The target is a DinI family protein.

Target sequence: MRVEIMIDKEQKISQATLEALETELYRNLTPLYPKTAIRIRKGSANGIELTGLKLDEDKQRVMEIMQQVWEDDSWLH

Starting nanobody, numbered sequentially along its chain: QLQLVESGGGLVQAGGSMRLSCAASRNIILYSLGWHRQAPGKQRELVAKIRYTTPDYADSVKGRFTISRDNTKNTVYLQMNSLKVEDTAVYYCAARNSLVRETYWGQGTQVTVSS

Modelled complex:
Amino acid sequence: MRVEIMIDKEQKISQATLEALETELYRNLTPLYPKTAIRIRKGSANGIELTGLKLDEDKQRVMEIMQQVWEDDSWLH
Amino acid sequence: QLQLVESGGGLVQAGGSMRLSCAASRNIILYSLGWHRQAPGKQRELVAKIRYTTPDYADSVKGRFTISRDNTKNTVYLQMNSLKVEDTAVYYCAARNSLVRETYWGQGTQVTVSS
Repeated sequence: MRVEIMIDKEQKISQATLEALETELYRNLTPLYPKTAIRIRKGSANGIELTGLKLDEDKQRVMEIMQQVWEDDSWLH
Repeated sequence: QLQLVESGGGLVQAGGSMRLSCAASRNIILYSLGWHRQAPGKQRELVAKIRYTTPDYADSVKGRFTISRDNTKNTVYLQMNSLKVEDTAVYYCAARNSLVRETYWGQGTQVTVSS
């Protein structure tokens, strides 16, 4: 599975926060999807693209996990 | 800035139904969305929130209210059934992005349930 995340560059998010987000996403996704590859980039809008999943149920589960991660303040510094 | 605009509020008899909508000015895919309400003289309280597809409800509305989101229309909805006089409040749409530790609020829409 490949996860590509675009963060709107107008959001004031530090590189350290983006690195922590990447680490937390790996921690939460690899137990279910061991071959996960994550890329986070800044761009012109917020966006998420998932590839390498066959079932809509898996796509929904991954989206829910990611939403839970960025809602949880405990890993942010 | 993310702007949120609520619509669909009004007057309804107890036992009736009402659907609230909240339109967002920007893409909401990275946001957790929710509805809060504030009755006169009370603190604002969470009614429902939704991550991607998983809702969570206050105990007082479970089984009666349904939250949903349409990411392609940047809109969140609250379907309210079996309304009670106690549901009378101003209802606020909220969007939270924890990456920037900010919550955005709409201006609110009045819901009045008469007996």

All structures and outcomes here are computed predictions, not laboratory measurements.

## Position 31

The first variant changes the nanobody's tyrosine 31 to serine, and predicted binding is about the same. This CDR1 residue hydrogen bonds to target Gln67 through its backbone, which serine does too, so the ring appears dispensable in this pose. The starting design remains the incumbent.

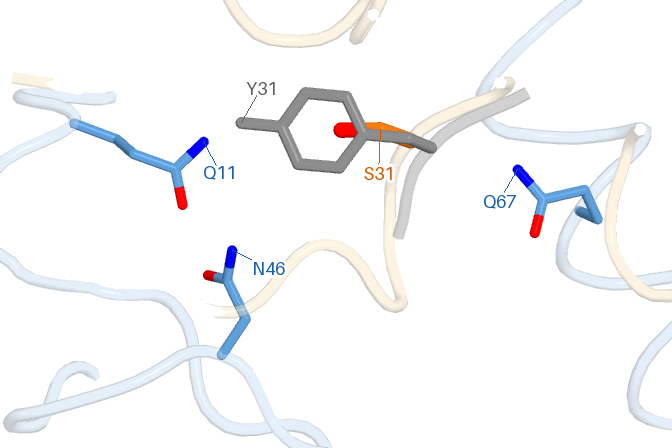
Tyrosine 31 to serine, with the old side chain gray, the new one orange, and target Gln11, Asn46 and Gln67 blue. Here and below, any dashes link polar atoms that lie close in one sampled model; the text counts only contacts that most of the models share.

## Position 30

Changing leucine 30 to phenylalanine leaves predicted binding essentially unchanged. Leu30 rests against target Asn46, Ile48 and Trp70, and the larger ring also reaches Ile5, Ile7 and Gly47. However, its backbone hydrogen bond to Trp70 disappears, as does the salt bridge from binder Arg51 to target Glu64, perhaps cancelling the gain. The substitution is set aside.

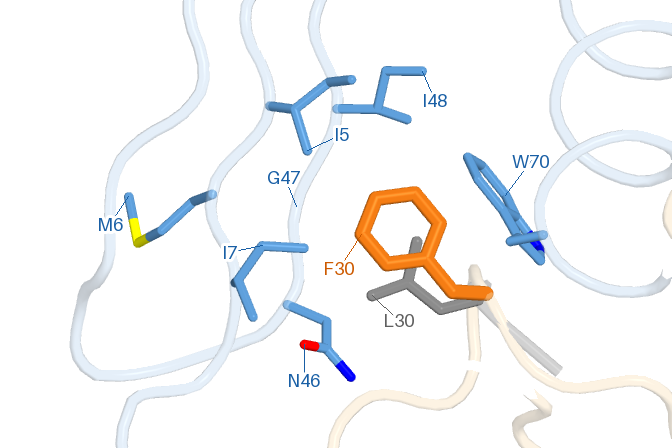
Leucine 30 to phenylalanine, among target Ile5, Ile7, Asn46, Ile48 and Trp70.

## Positions 30 and 97

With leucine 30 to phenylalanine and asparagine 97 to leucine together, the nanobody is predicted to bind more tightly. Phe30 covers a largely hydrophobic target patch of Ile5, Met6, Ile7, Asn46, Ile48 and Trp70. In CDR3, Asn97 only grazes target Gln11, while Leu97 brushes Ile13 as well. Binder Arg101 gains a salt bridge to target Asp73, and CDR2 gives up polar links to target Glu64.

Since Phe30 alone is neutral, Leu97 makes the difference, at least alongside that ring. Its light contacts suggest an indirect effect on how the loops sit. Both substitutions enter the incumbent.

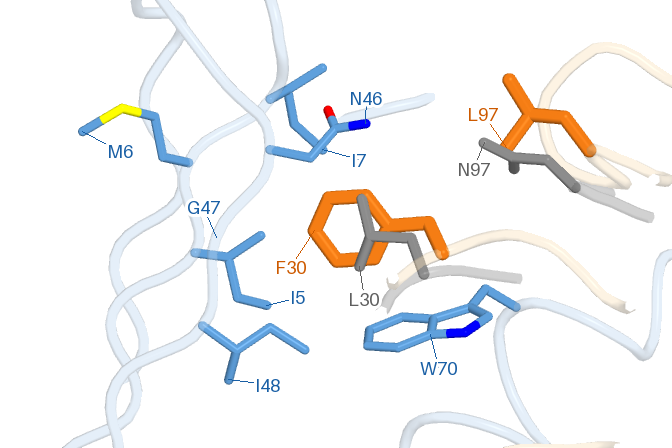
Leucine 30 to phenylalanine and asparagine 97 to leucine, with target Ile5, Met6, Ile7, Ile48 and Trp70.

## Position 30

Taking phenylalanine 30 to tryptophan is predicted to weaken binding. Phe30 lies against the patch around target Ile48 and Trp70, but this variant cannot be placed reliably, so its contacts are unknown. A site that accepts leucine and phenylalanine may lack room for an indole. Phe30 stays.

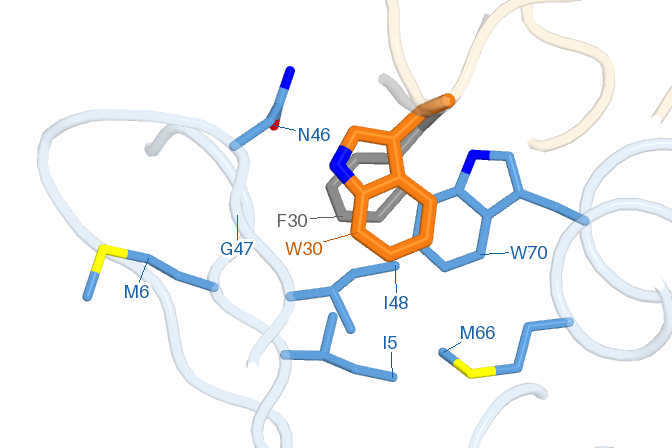
Phenylalanine 30 to tryptophan, near target Ile5, Ile48, Met66 and Trp70.

## Position 101

The variant changing arginine 101 to glycine is expected to be a weaker binder. Arg101 forms a salt bridge with target Asp73, hydrogen bonds to its backbone and leans on Leu76. Glycine removes that side chain and may also loosen CDR3, although the new pose is too uncertain to tell. The incumbent keeps arginine.

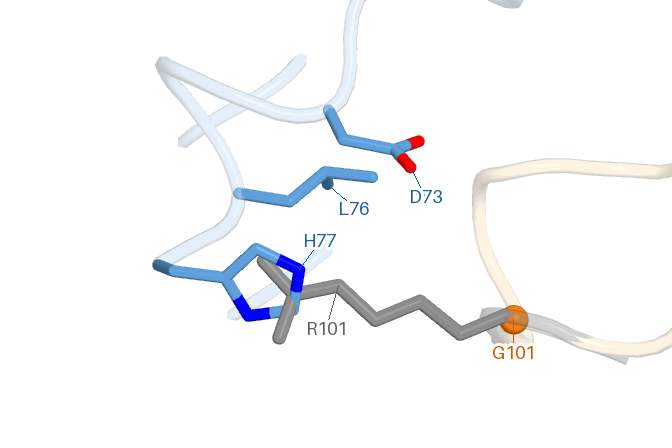
Arginine 101 to glycine, beside target Asp73, Leu76 and His77.

## Positions 29 and 51

Here the substitutions are isoleucine 29 to histidine and arginine 51 to histidine, and predicted binding is reduced. In the incumbent, Ile29 touches target Asn46 and Ile48, while Arg51 lies along target Gln67 and pairs with Glu71. Histidine is more polar than isoleucine and, unlike arginine, mostly uncharged, so either change could be costly. No dependable pose emerges, and neither is kept.

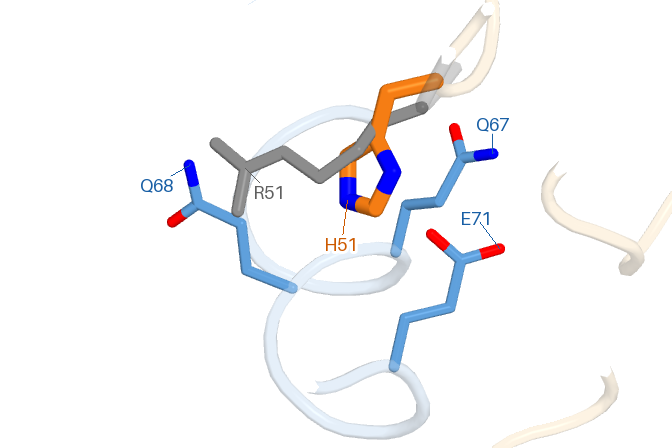
Arginine 51 to histidine, with target Gln67, Gln68 and Glu71.

## Positions 26 and 31

Combining arginine 26 to lysine with tyrosine 31 to lysine gives a variant predicted to bind more weakly. Lys26 preserves the salt bridges to target Asp8 and Glu10, though not arginine's close packing against Glu10. Lys31 hydrogen bonds to target Gln11, as Tyr31 now does.

Elsewhere, hydrogen bonds from binder Asn27 to target Asn46 and from binder Thr53 to target Gln60 are lost, and binder Leu99 leaves target Leu21. This suggests a shift across the interface that cannot be assigned to either substitution alone. The incumbent stands.

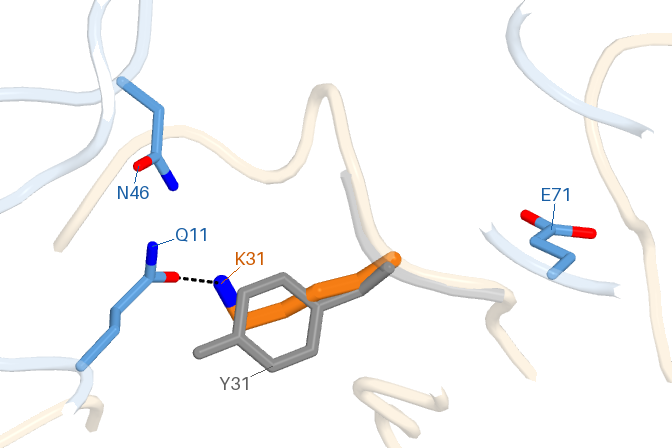
Tyrosine 31 to lysine, near target Gln11, Asn46 and Glu71.

## Position 27

On changing asparagine 27 to leucine, predicted binding is reduced. Asn27 sits against target Asn46 and hydrogen bonds to it through both backbone and side chain. Leucine is similar in size but has no side-chain amide, a plausible cause of the loss, though the variant's placement is unreliable. Asn27 is retained.

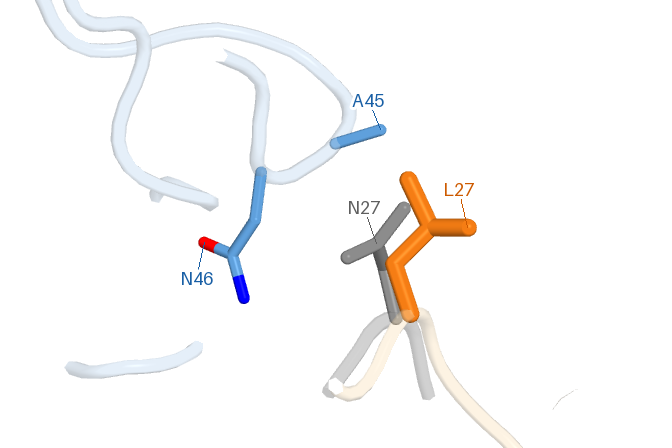
Asparagine 27 to leucine, next to target Ala45 and Asn46.

## Position 98

Changing serine 98 to alanine is predicted to strengthen binding greatly. Ser98 contacts target Glu71 and hydrogen bonds to its backbone, whereas Ala98 forgoes that bond and nestles against both Glu71 and Asp73. Binder Tyr31 also settles onto target Gln11, while binder Thr53 loses its hydrogen bond to target Gln60 and binder Arg101 its packing with target Leu76.

The contacts do not obviously explain so large a gain. Possibly stripping water from the hydroxyl costs more than its hydrogen bond repays. This variant becomes the incumbent.

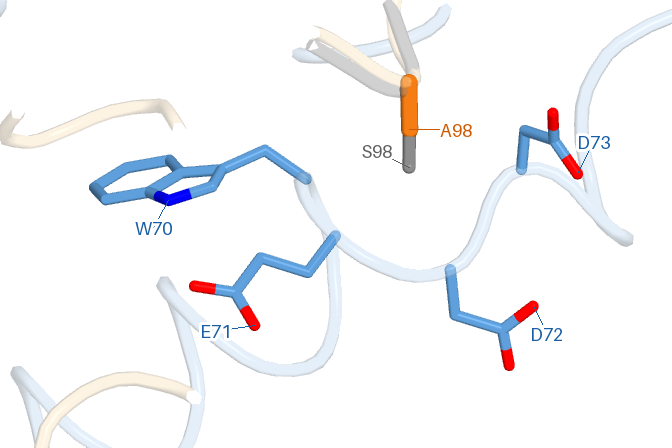
Serine 98 to alanine, alongside target Trp70, Glu71, Asp72 and Asp73.

## Position 100

Valine 100 to isoleucine makes no appreciable difference to predicted binding. Both side chains lean on target Ile13, and the extra carbon finds no new partner. Valine stays.

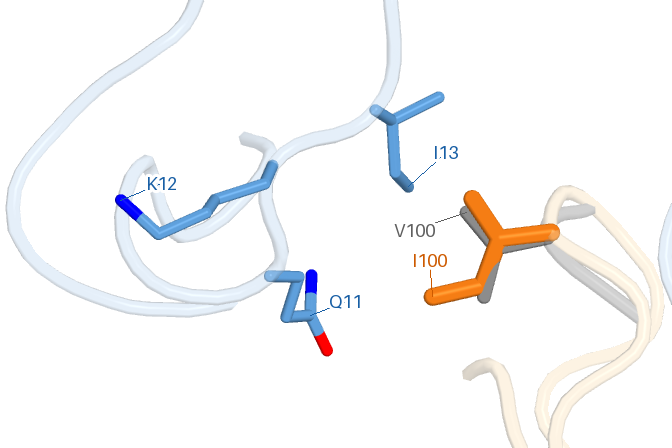
Valine 100 to isoleucine, with target Gln11, Lys12 and Ile13.

## Position 55

With proline 55 to threonine, the nanobody is expected to bind about as well as the incumbent. Neither residue makes a persistent contact with the target, and the proline's rigidity seems unnecessary here in CDR2. The substitution is not carried forward.

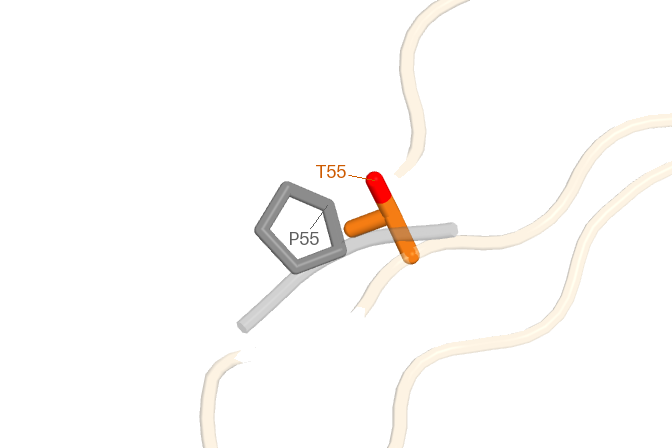
Proline 55 to threonine, with no target residue near enough to draw.

## Position 54

The variant changing threonine 54 to glycine is expected to be a stronger binder. Thr54 no longer engages the target consistently, and neither does glycine. The gains appear in CDR1, where Arg26 now lies against target Glu10 and hydrogen bonds to the backbone of Ser44. Glycine's flexibility may let the nanobody seat differently, but nothing local explains the result. Gly54 joins the incumbent.

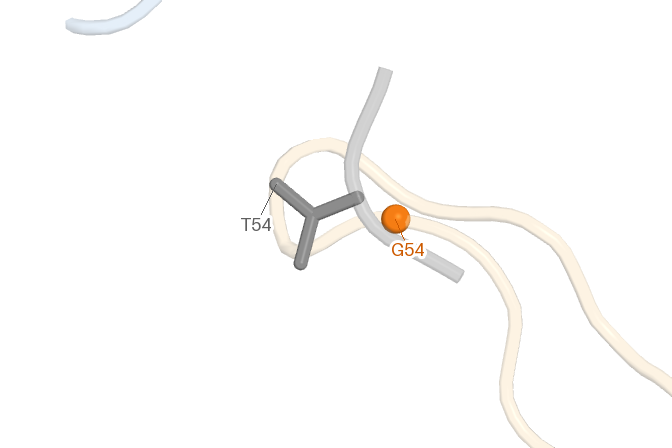
Threonine 54 to glycine, with no target residue close enough to show.

## Position 100

Valine 100 to isoleucine, now on the Gly54 background, again leaves predicted binding about level. Target Ile13 remains the partner of either side chain, so valine apparently supplies all the hydrophobic surface needed. The incumbent is unchanged.

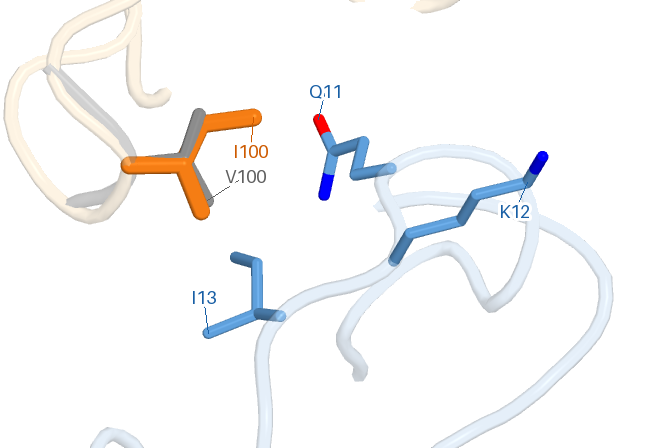
Valine 100 to isoleucine, beside target Gln11, Lys12 and Ile13.

## Positions 26 and 99

Pairing arginine 26 to lysine with leucine 99 to isoleucine yields a variant predicted to bind far more weakly. Lys26 keeps the salt bridge to target Asp8 and adds one to Glu10, but lacks arginine's hydrogen bond to Ser44. Ile99 meets the same target residues as Leu99: Ile13, Thr17, Leu21, Trp70 and Trp75. Amid other rearrangements in CDR1, binder Phe30 slips off target Ile7 and binder Tyr31 loses its packing against target Gln11.

Isoleucine branches closer to the backbone and may fit this pocket less well, but Lys26 also appears in an earlier variant with reduced predicted binding. Either could be responsible, and both are dropped.

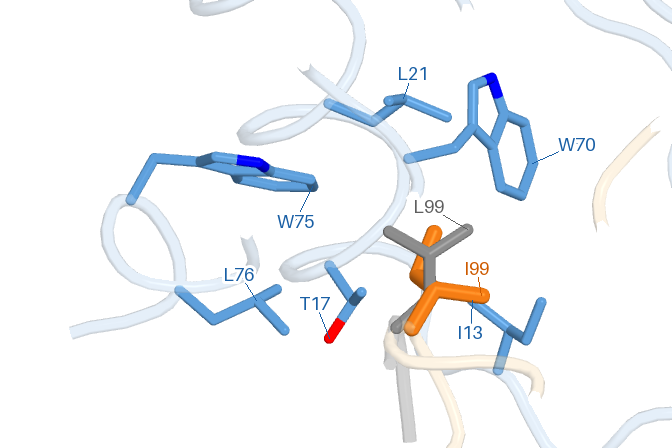
Leucine 99 to isoleucine, among target Ile13, Thr17, Leu21, Trp70 and Trp75.

## Position 97

Changing leucine 97 to isoleucine is predicted to weaken binding sharply. By now Leu97 sits against target Gln11 and Ile13, whereas Ile97 only skims Gln11 and Trp70. Binder Leu99 loses target Trp70, binder Tyr31 its packing with Gln11, and binder Arg26 its bond to target Ser44. New polar links from CDR1 to target Glu10 and Trp70 evidently do not compensate. Because the two side chains are isomers, shape is the likely cause. Leu97 stays.

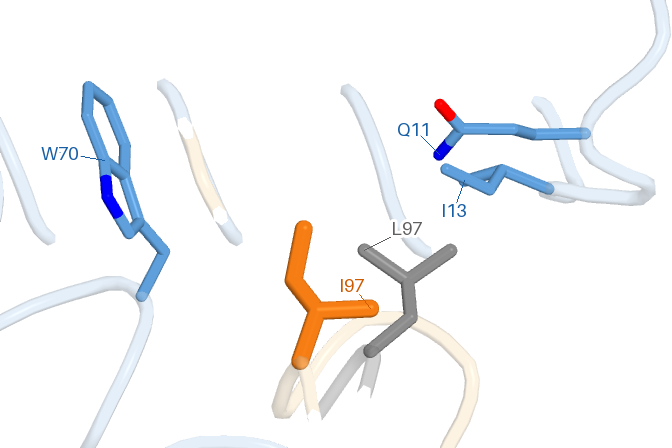
Leucine 97 to isoleucine, with target Gln11, Ile13 and Trp70.

## Positions 52 and 97

With tyrosine 52 to arginine and leucine 97 to threonine, predicted binding is greatly reduced. Tyr52 lies along the target helix at Gln67, Gln68 and Glu71, its backbone hydrogen bonding to Glu71, while Leu97 covers target Gln11 and Ile13. The variant has no trustworthy pose to compare. Threonine is branched like isoleucine and polar like asparagine, both less favored at 97, but losing the tyrosine ring may matter too. Neither substitution is adopted.

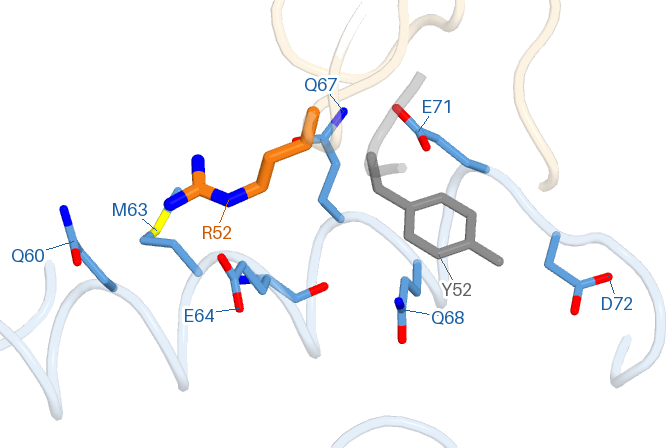
Tyrosine 52 to arginine, near target Glu64, Gln67, Gln68 and Glu71.

## Positions 53 and 100

Threonine 53 to lysine, together with valine 100 to isoleucine, leaves predicted binding much as it was. Neither residue at 53 holds a lasting target contact, and position 100 still rests on target Ile13. Binder Ile29 picks up target Asn46 without evident benefit. The incumbent is retained.

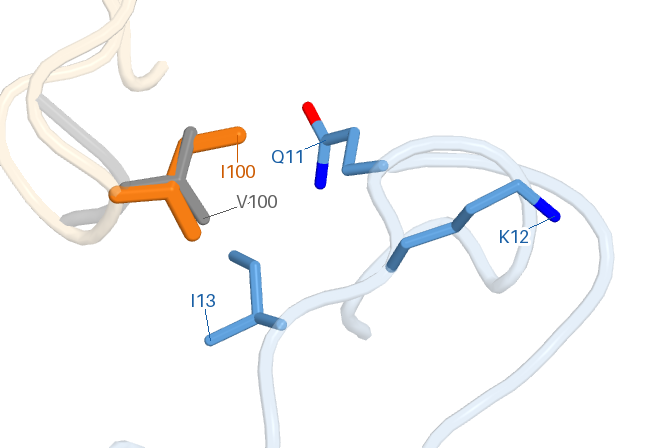
Valine 100 to isoleucine, next to target Gln11, Lys12 and Ile13.

## The resulting design

The best design carries leucine 30 to phenylalanine, threonine 54 to glycine, asparagine 97 to leucine and serine 98 to alanine. It is predicted to bind far more tightly than the starting nanobody, and its interface is modelled with confidence.

Final sequence: QLQLVESGGGLVQAGGSMRLSCAASRNIIFYSLGWHRQAPGKQRELVAKIRYTGPDYADSVKGRFTISRDNTKNTVYLQMNSLKVEDTAVYYCAARLALVRETYWGQGTQVTVSS

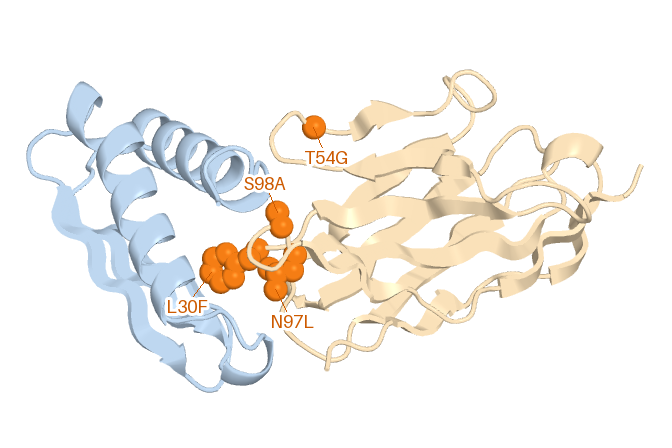
The whole final complex, with the target pale blue, the binder pale orange and the side chains that differ from the start as orange spheres.

## What this target wants

The predictions favor hydrophobic anchors from CDR1 and CDR3 around target Trp70. Binder Phe30 covers target Ile5, Ile7 and Ile48, although leucine does about as well in the starting background. Binder Leu99 occupies the pocket lined by target Ile13, Leu21 and Trp75. The clearest preferences lie beside it in CDR3: leucine over asparagine or isoleucine at 97, and alanine over serine at 98.

Around this core, the predictions favor keeping binder Asn27 to hydrogen bond with target Asn46, and binder Arg101 to pair with target Asp73. Binder Arg26 by target Asp8 and Glu10, and binder Tyr52 on the target helix, also look worth preserving, though they are only changed alongside other residues. Glycine is favored at binder position 54 despite making no lasting contact, while the substitutions tried at 53, 55 and 100 matter little.

The predictions argue against tryptophan at 30, leucine at 27, glycine at 101 and branching next to the backbone at 97, and possibly at 99. Against this target, even a swap between isomers can carry a large predicted cost, so side-chain shape deserves as much care as hydrophobicity.